Scientist: The target is regulatory protein RecX: MEAALDALSRRALTRHEVQERLDGKGYTSEESLGALRRLEEWGYLDDRRLALGYCQARARDGWAQARLRLTLSRRGVDRAVIDEVLAEVYAEGLELELCIEQVRKLREEEEKKAERRRRPGEAHFGAGLAAASPRQRIGAKLLQRGFPMDVVVKALDNFYKPN

The starting minibinder is: MVRAVKRFKDSSGRKKELEVEVREDGILATITDEDGNKVSRPFKLDGRKPKASFVTQAPDYSLVQVNVNLKYKDGKIEGMEVKIKPLELE

The two are predicted to dock like this:
Amino acid sequence: MEAALDALSRRALTRHEVQERLDGKGYTSEESLGALRRLEEWGYLDDRRLALGYCQARARDGWAQARLRLTLSRRGVDRAVIDEVLAEVYAEGLELELCIEQVRKLREEEEKKAERRRRPGEAHFGAGLAAASPRQRIGAKLLQRGFPMDVVVKALDNFYKPN
Amino acid sequence: MVRAVKRFKDSSGRKKELEVEVREDGILATITDEDGNKVSRPFKLDGRKPKASFVTQAPDYSLVQVNVNLKYKDGKIEGMEVKIKPLELE
């Protein structure tokens, strides 16, 4: 119990993360389960509450759902909880709106690169994505950020011809 | 008809199959996962460049960069080499 409370005082932890810390300190499974049950009863552990606050904050930072799903899954949050929280936070086209805003910013970055490449002797054609169109490069970046392909296509269509 | 089929493992070690088929003004990329789920997406080719690259998403949302080398004869695509690079989220 004291070891679990000490870990939680430092930062918000999932039930799984507290379990791991107790296991690393050599507590028995019975001791760990007892501590986890009491912490849940007292409200010190609540994975749904933790996930909700985390997703709300990361959505404000422009994170895509897939990135949050991966992060929370790695932290041991149950799949059903993740699904509920993401559905609540990303309602009514929020992910598309976030994606559109990132296209706008990435287009500005592409324009700055194009200006620098007008210098004599700096033109080049790389392999892979460096040789791709701006639409394709921006799309690849958005996919790596976790945006679904259908959202990326819709966001890009606001700025480029359909692919 | 020019097409290529490649089996690969994604960044998590899961087996997948990529099929790339040349169409009139682009390619159609289809990824099949271990469960048999498929996603097909069209991609345009930029003029007659011998190399093309794009990123697509499997049914389980894993990312794949596909690099294509096109072989032309008499203005038509005659052959295609495909290389696959699994990607991770940032």

Colleague: Every structure and binding outcome here is predicted, not measured.

Scientist: The first round is L89I, at a binder loop leucine resting on target A66 and Q144. Would it help or hurt?

Colleague: It is predicted to help, and it carries forward. The isoleucine meets target R67, L70 and G146, so its branching may suit that patch better.

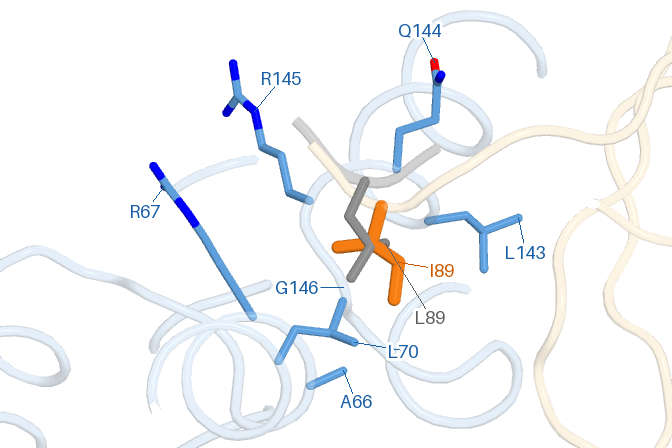
L89I beside target A66, R67, L70, Q144 and G146, with the old side chain gray, the new one orange and target residues blue. Throughout, dashed lines are the polar contacts of just the one model drawn; some don't hold up in repeat predictions, and the text doesn't count them.

Scientist: Next is F43L+V55A+E88Q. Binder V55, on strand 5, touches target L129, A140 and L143; E88 grazes target Q144, and F43 has no consistent partner here. Is this a downgrade from the best design so far?

Colleague: Yes, a large predicted downgrade. No reliable binding arrangement emerges. Alanine may underfill the valine's hydrophobic site, but any of the edits could contribute.

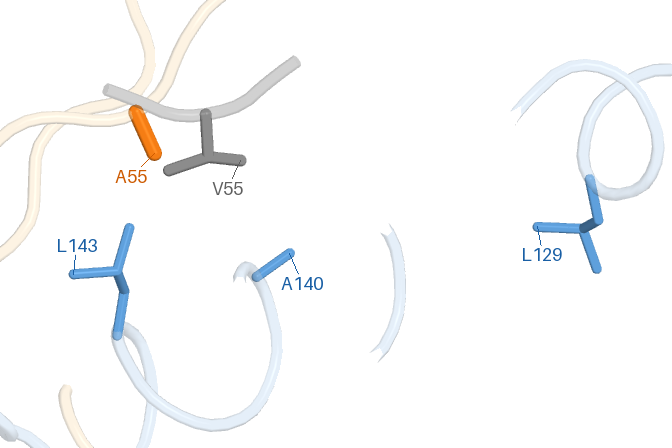
V55A with target L129, A140 and L143.

Scientist: Suppose we make K49L+L63F+I89E. Binder K49 skims target A131, L63 on strand 6 meets target L143 and Q144, and I89 holds its patch around target L70. Is the binder poorer?

Colleague: Yes, it is predicted to be far poorer, with no convincing placement. Crowding at 63 or charge at 89 could be responsible.

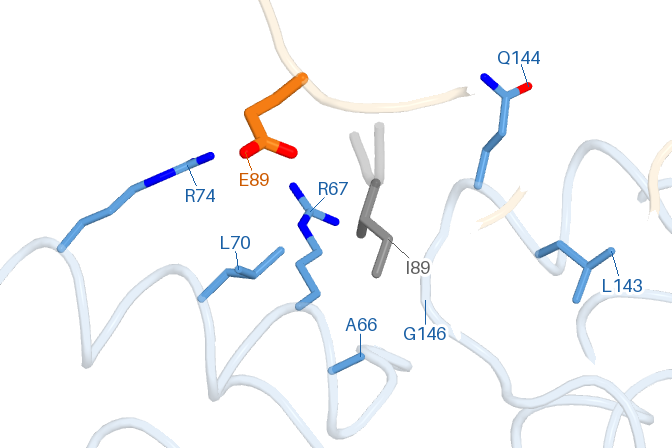
I89E, overlaid on the earlier design's pose, near target R67, L70 and G146.

Scientist: Does I89E alone, replacing the isoleucine against target R67, L70 and G146, bind more tightly than the best design so far?

Colleague: No, it is expected to bind far less tightly, and its placement is again uncertain. Despite the nearby arginine, this patch seems to need nonpolar packing, and burying a carboxylate is costly.

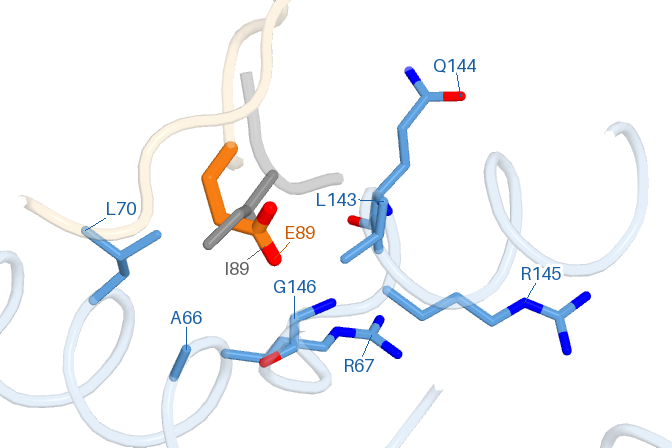
I89E alone, overlaid on the earlier pose, with target R67, L70 and G146.

Scientist: In F43V+L87I+E88K, binder loop residue L87 leans on target Q144, E88 just reaches it, and F43 still lacks a steady contact. Should binding hold, rise or fall?

Colleague: It is predicted to fall sharply. Without a dependable model of the complex, the contacts cannot say which edit matters.

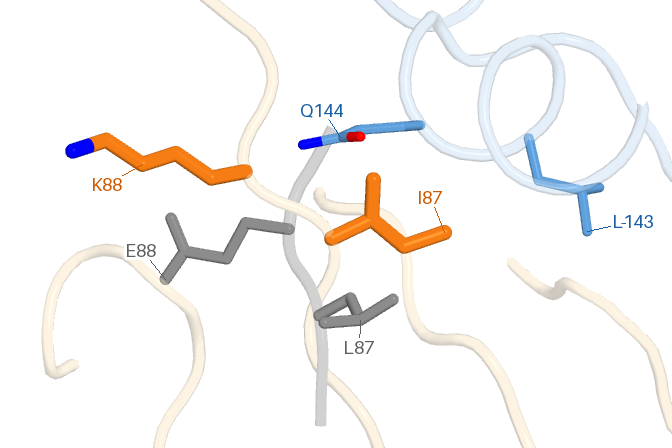
L87I and E88K beside target L143 and Q144.

Scientist: Binder K51, on strand 5, makes no lasting target contact. True or false: K51I changes binding very little.

Colleague: False; predicted binding improves, and K51I joins L89I. The isoleucine lies against target H124 and F125, probably giving their rings a nonpolar partner. Elsewhere, binder F54 gains target Q136, while binder S53 and I89 stop packing against target G128 and R67, respectively.

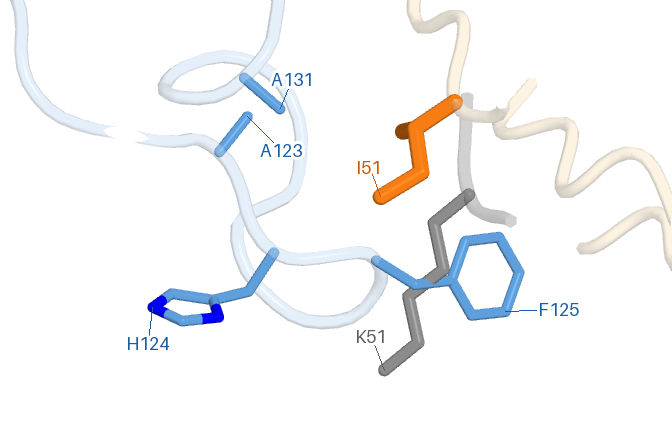
K51I with target A123, H124, F125 and A131.

Scientist: Would I31V+R41M+L45H help or hurt? Of these binder residues, only R41 on strand 4 steadily touches the target, at M149.

Colleague: It hurts badly in the prediction. M41 keeps that contact and binder E90 gains a backbone hydrogen bond to target R67. However, binder F43, by now touching target M149, loses it, and F54 loses target Q136. The edits at 31 and 45 may disturb the binder's own packing.

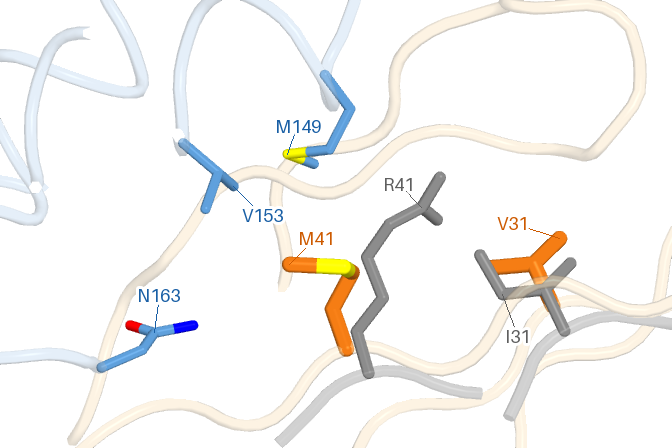
R41M and I31V with target M149, V153 and N163.

Scientist: Now L63D+K83R+I89L. Binder L63 covers target L143 and Q144, K83 meets target F125, and I89 meets target L70 and G146. Should this count as a downgrade?

Colleague: Yes, a severe one by prediction, leaving no trustworthy docking. Aspartate beside target L143 is a plausible culprit, though the round also undoes the helpful L89I.

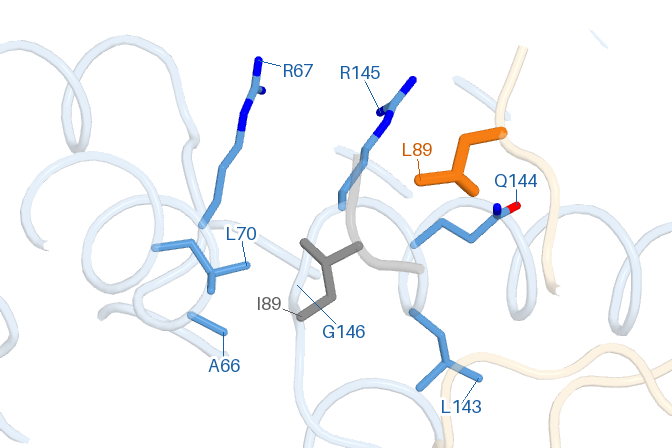
I89L, overlaid on the earlier pose, near target A66, L70, Q144 and G146.

Scientist: Suppose F43L comes alone, replacing the strand 4 ring that now rests on target M149. Does the binder get worse?

Colleague: Yes, modelled binding is much worse. Leucine loses target M149 and only brushes Q136 and N163, suggesting that this site needs phenylalanine's reach and flat face.

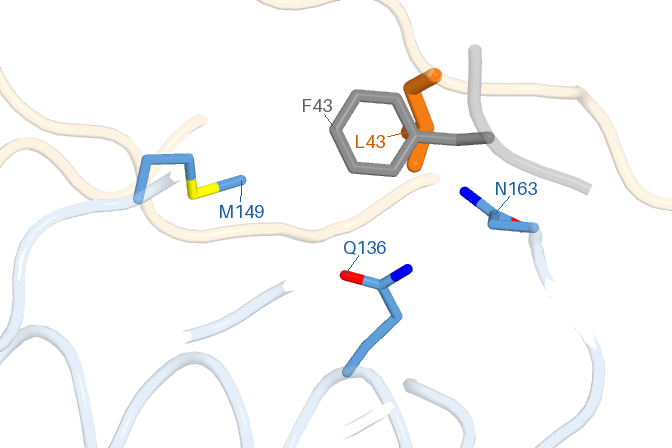
F43L with target Q136, M149 and N163.

Scientist: Binder Q57, on strand 5, touches target M149 and hydrogen-bonds to its backbone. Does Q57M bind more tightly?

Colleague: No, far less tightly, as computed. Methionine keeps the packing but loses the hydrogen bond, and binder F43 slips off target M149. The glutamine amide probably anchors this region.

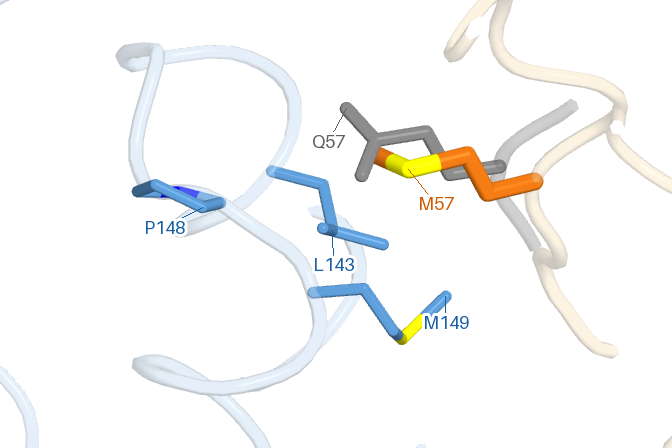
Q57M beside target L143, P148 and M149.

Scientist: Binder K44, on strand 4, hydrogen-bonds to the backbone of target P162 and touches N163. Is K44T expected to keep, gain or lose binding?

Colleague: It is expected to keep about the same binding, and is not adopted. Threonine still touches target N163, so the lost hydrogen bond apparently adds little.

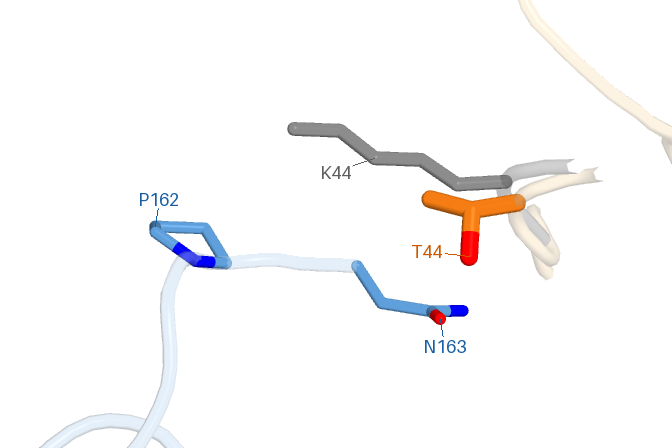
K44T with target P162 and N163.

Scientist: Binder G26 has no regular target contact, R41 meets target M149, and S53 on strand 5 touches target L129 and hydrogen-bonds to the backbone of G128. True or false: G26K+R41M+S53A makes little difference.

Colleague: False; predicted binding improves, and all three carry forward. K26 finds no steady partner, M41 retains target M149, and A53 gives up the hydrogen bond while meeting target L129 and A131. Binder I51 gains target A131, binder Q65 gains target G128, and binder P42 replaces K44 against target N163. Alanine may suit this largely nonpolar target loop, but its effect is not isolated.

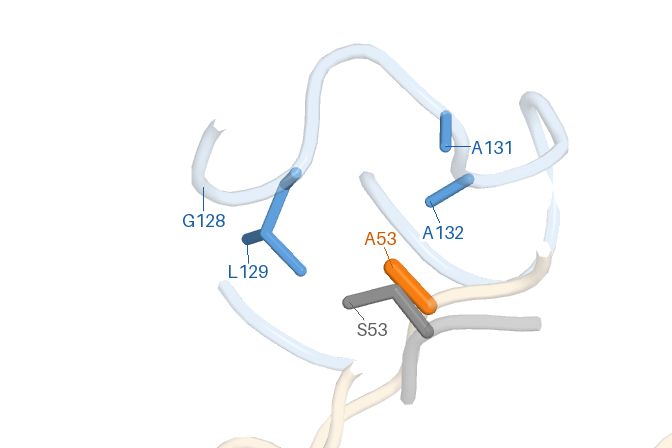
S53A with target G128, L129, A131 and A132.

Scientist: Would Q57K, replacing the glutamine bonded to the backbone of target M149, help or hurt?

Colleague: It is predicted to hurt greatly. Lysine hardly reaches target M149, and binder P42 loses its packing and backbone hydrogen bond with target N163. Both replacements at 57 lose the bond to M149, which points again to the amide.

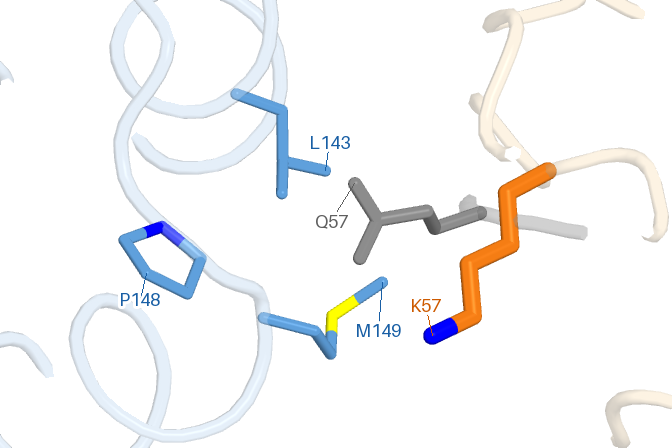
Q57K beside target L143, P148 and M149.

Scientist: Binder N69, on strand 6, sits against target F125. Is N69S a downgrade?

Colleague: No, the prediction is essentially a lateral move, so N69 stays. Serine also touches the ring, suggesting that either small polar residue will do.

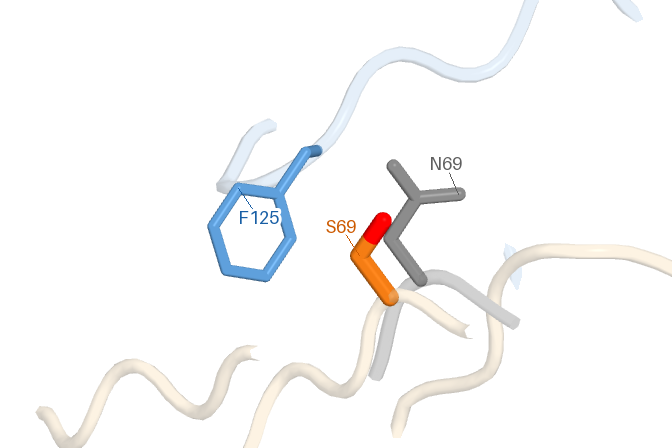
N69S beside target F125.

Scientist: Suppose we add P42G+K44A+L63V. Binder P42 touches target N163 and makes a backbone hydrogen bond to it, K44 grazes target Q136 and N163, and L63 covers target L143 and Q144. Is the binder poorer?

Colleague: Yes, modelled binding is poorer. G42 and A44 have no stable contacts, while V63 keeps both partners. Binder I51 loses target H124 and A131, and binder A53 trades target L129 for G128, although binder Q57 gains target L143 and a hydrogen bond to the backbone of F147. Swapping rigid proline for flexible glycine may loosen strand 4, but the edits cannot be separated.

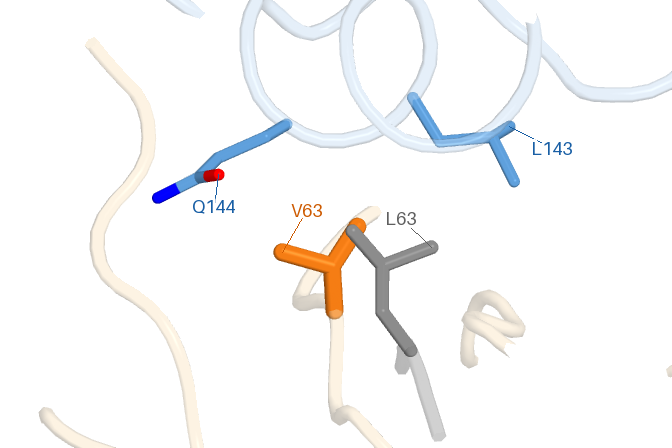
L63V with target L143 and Q144.

Scientist: Binder I51 now touches target H124 and A131, E81 on strand 7 touches target F125, and loop residue E90 rests on target Q144 with a hydrogen bond between their backbones. Does I51L+E81D+E90M bind more tightly than the best design so far?

Colleague: Yes, it is predicted to, and the edits are kept. L51 spans target A123, H124 and F125, D81 retains target F125, and M90 keeps the backbone bond without the packing. Leucine may fit that target loop better, though the credit belongs to the set.

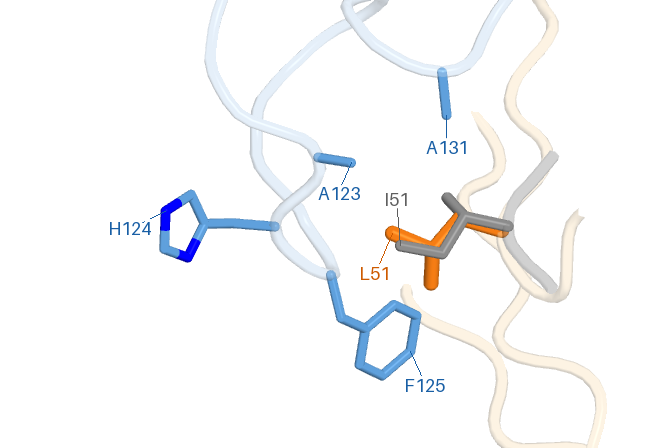
I51L with target A123, H124, F125 and A131.

Scientist: Which design is best overall?

Colleague: The one with G26K+R41M+K51L+S53A+E81D+L89I+E90M, which has a confidently modelled interface and far better predicted binding than the start: MVRAVKRFKDSSGRKKELEVEVREDKILATITDEDGNKVSMPFKLDGRKPLAAFVTQAPDYSLVQVNVNLKYKDGKIEGMDVKIKPLEIM

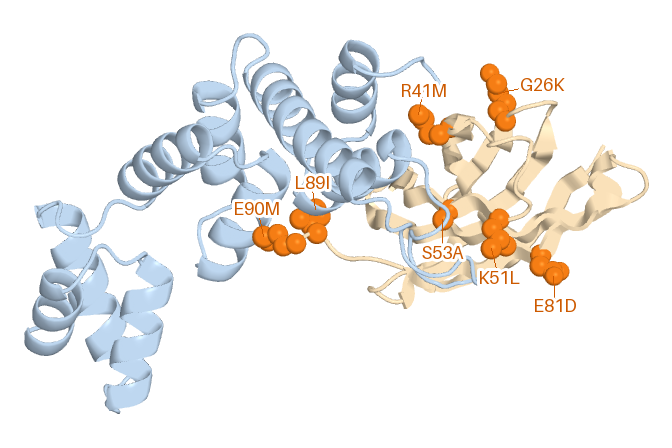
The final complex, with the target pale blue, the binder pale orange and side chains that differ from the start as orange spheres.

Scientist: What does this target want from a binder?

Colleague: The predictions favor nonpolar packing around a well-placed hydrogen bond. Single edits give the clearest evidence: isoleucine at binder position 89 against target L70 and G146, an aliphatic side chain at 51 against target H124 and F125, phenylalanine at 43 against target M149, and glutamine at 57 to bond to that methionine's backbone.

Combined edits suggest, less firmly, keeping binder A53 small, V55 and L63 hydrophobic, and proline at 42. Binder positions 44 and 69 tolerate the smaller polar residues tried. The predictions disfavor negative charge at 89 and perhaps 63, trading the ring at 43 for leucine, and giving up the amide at 57.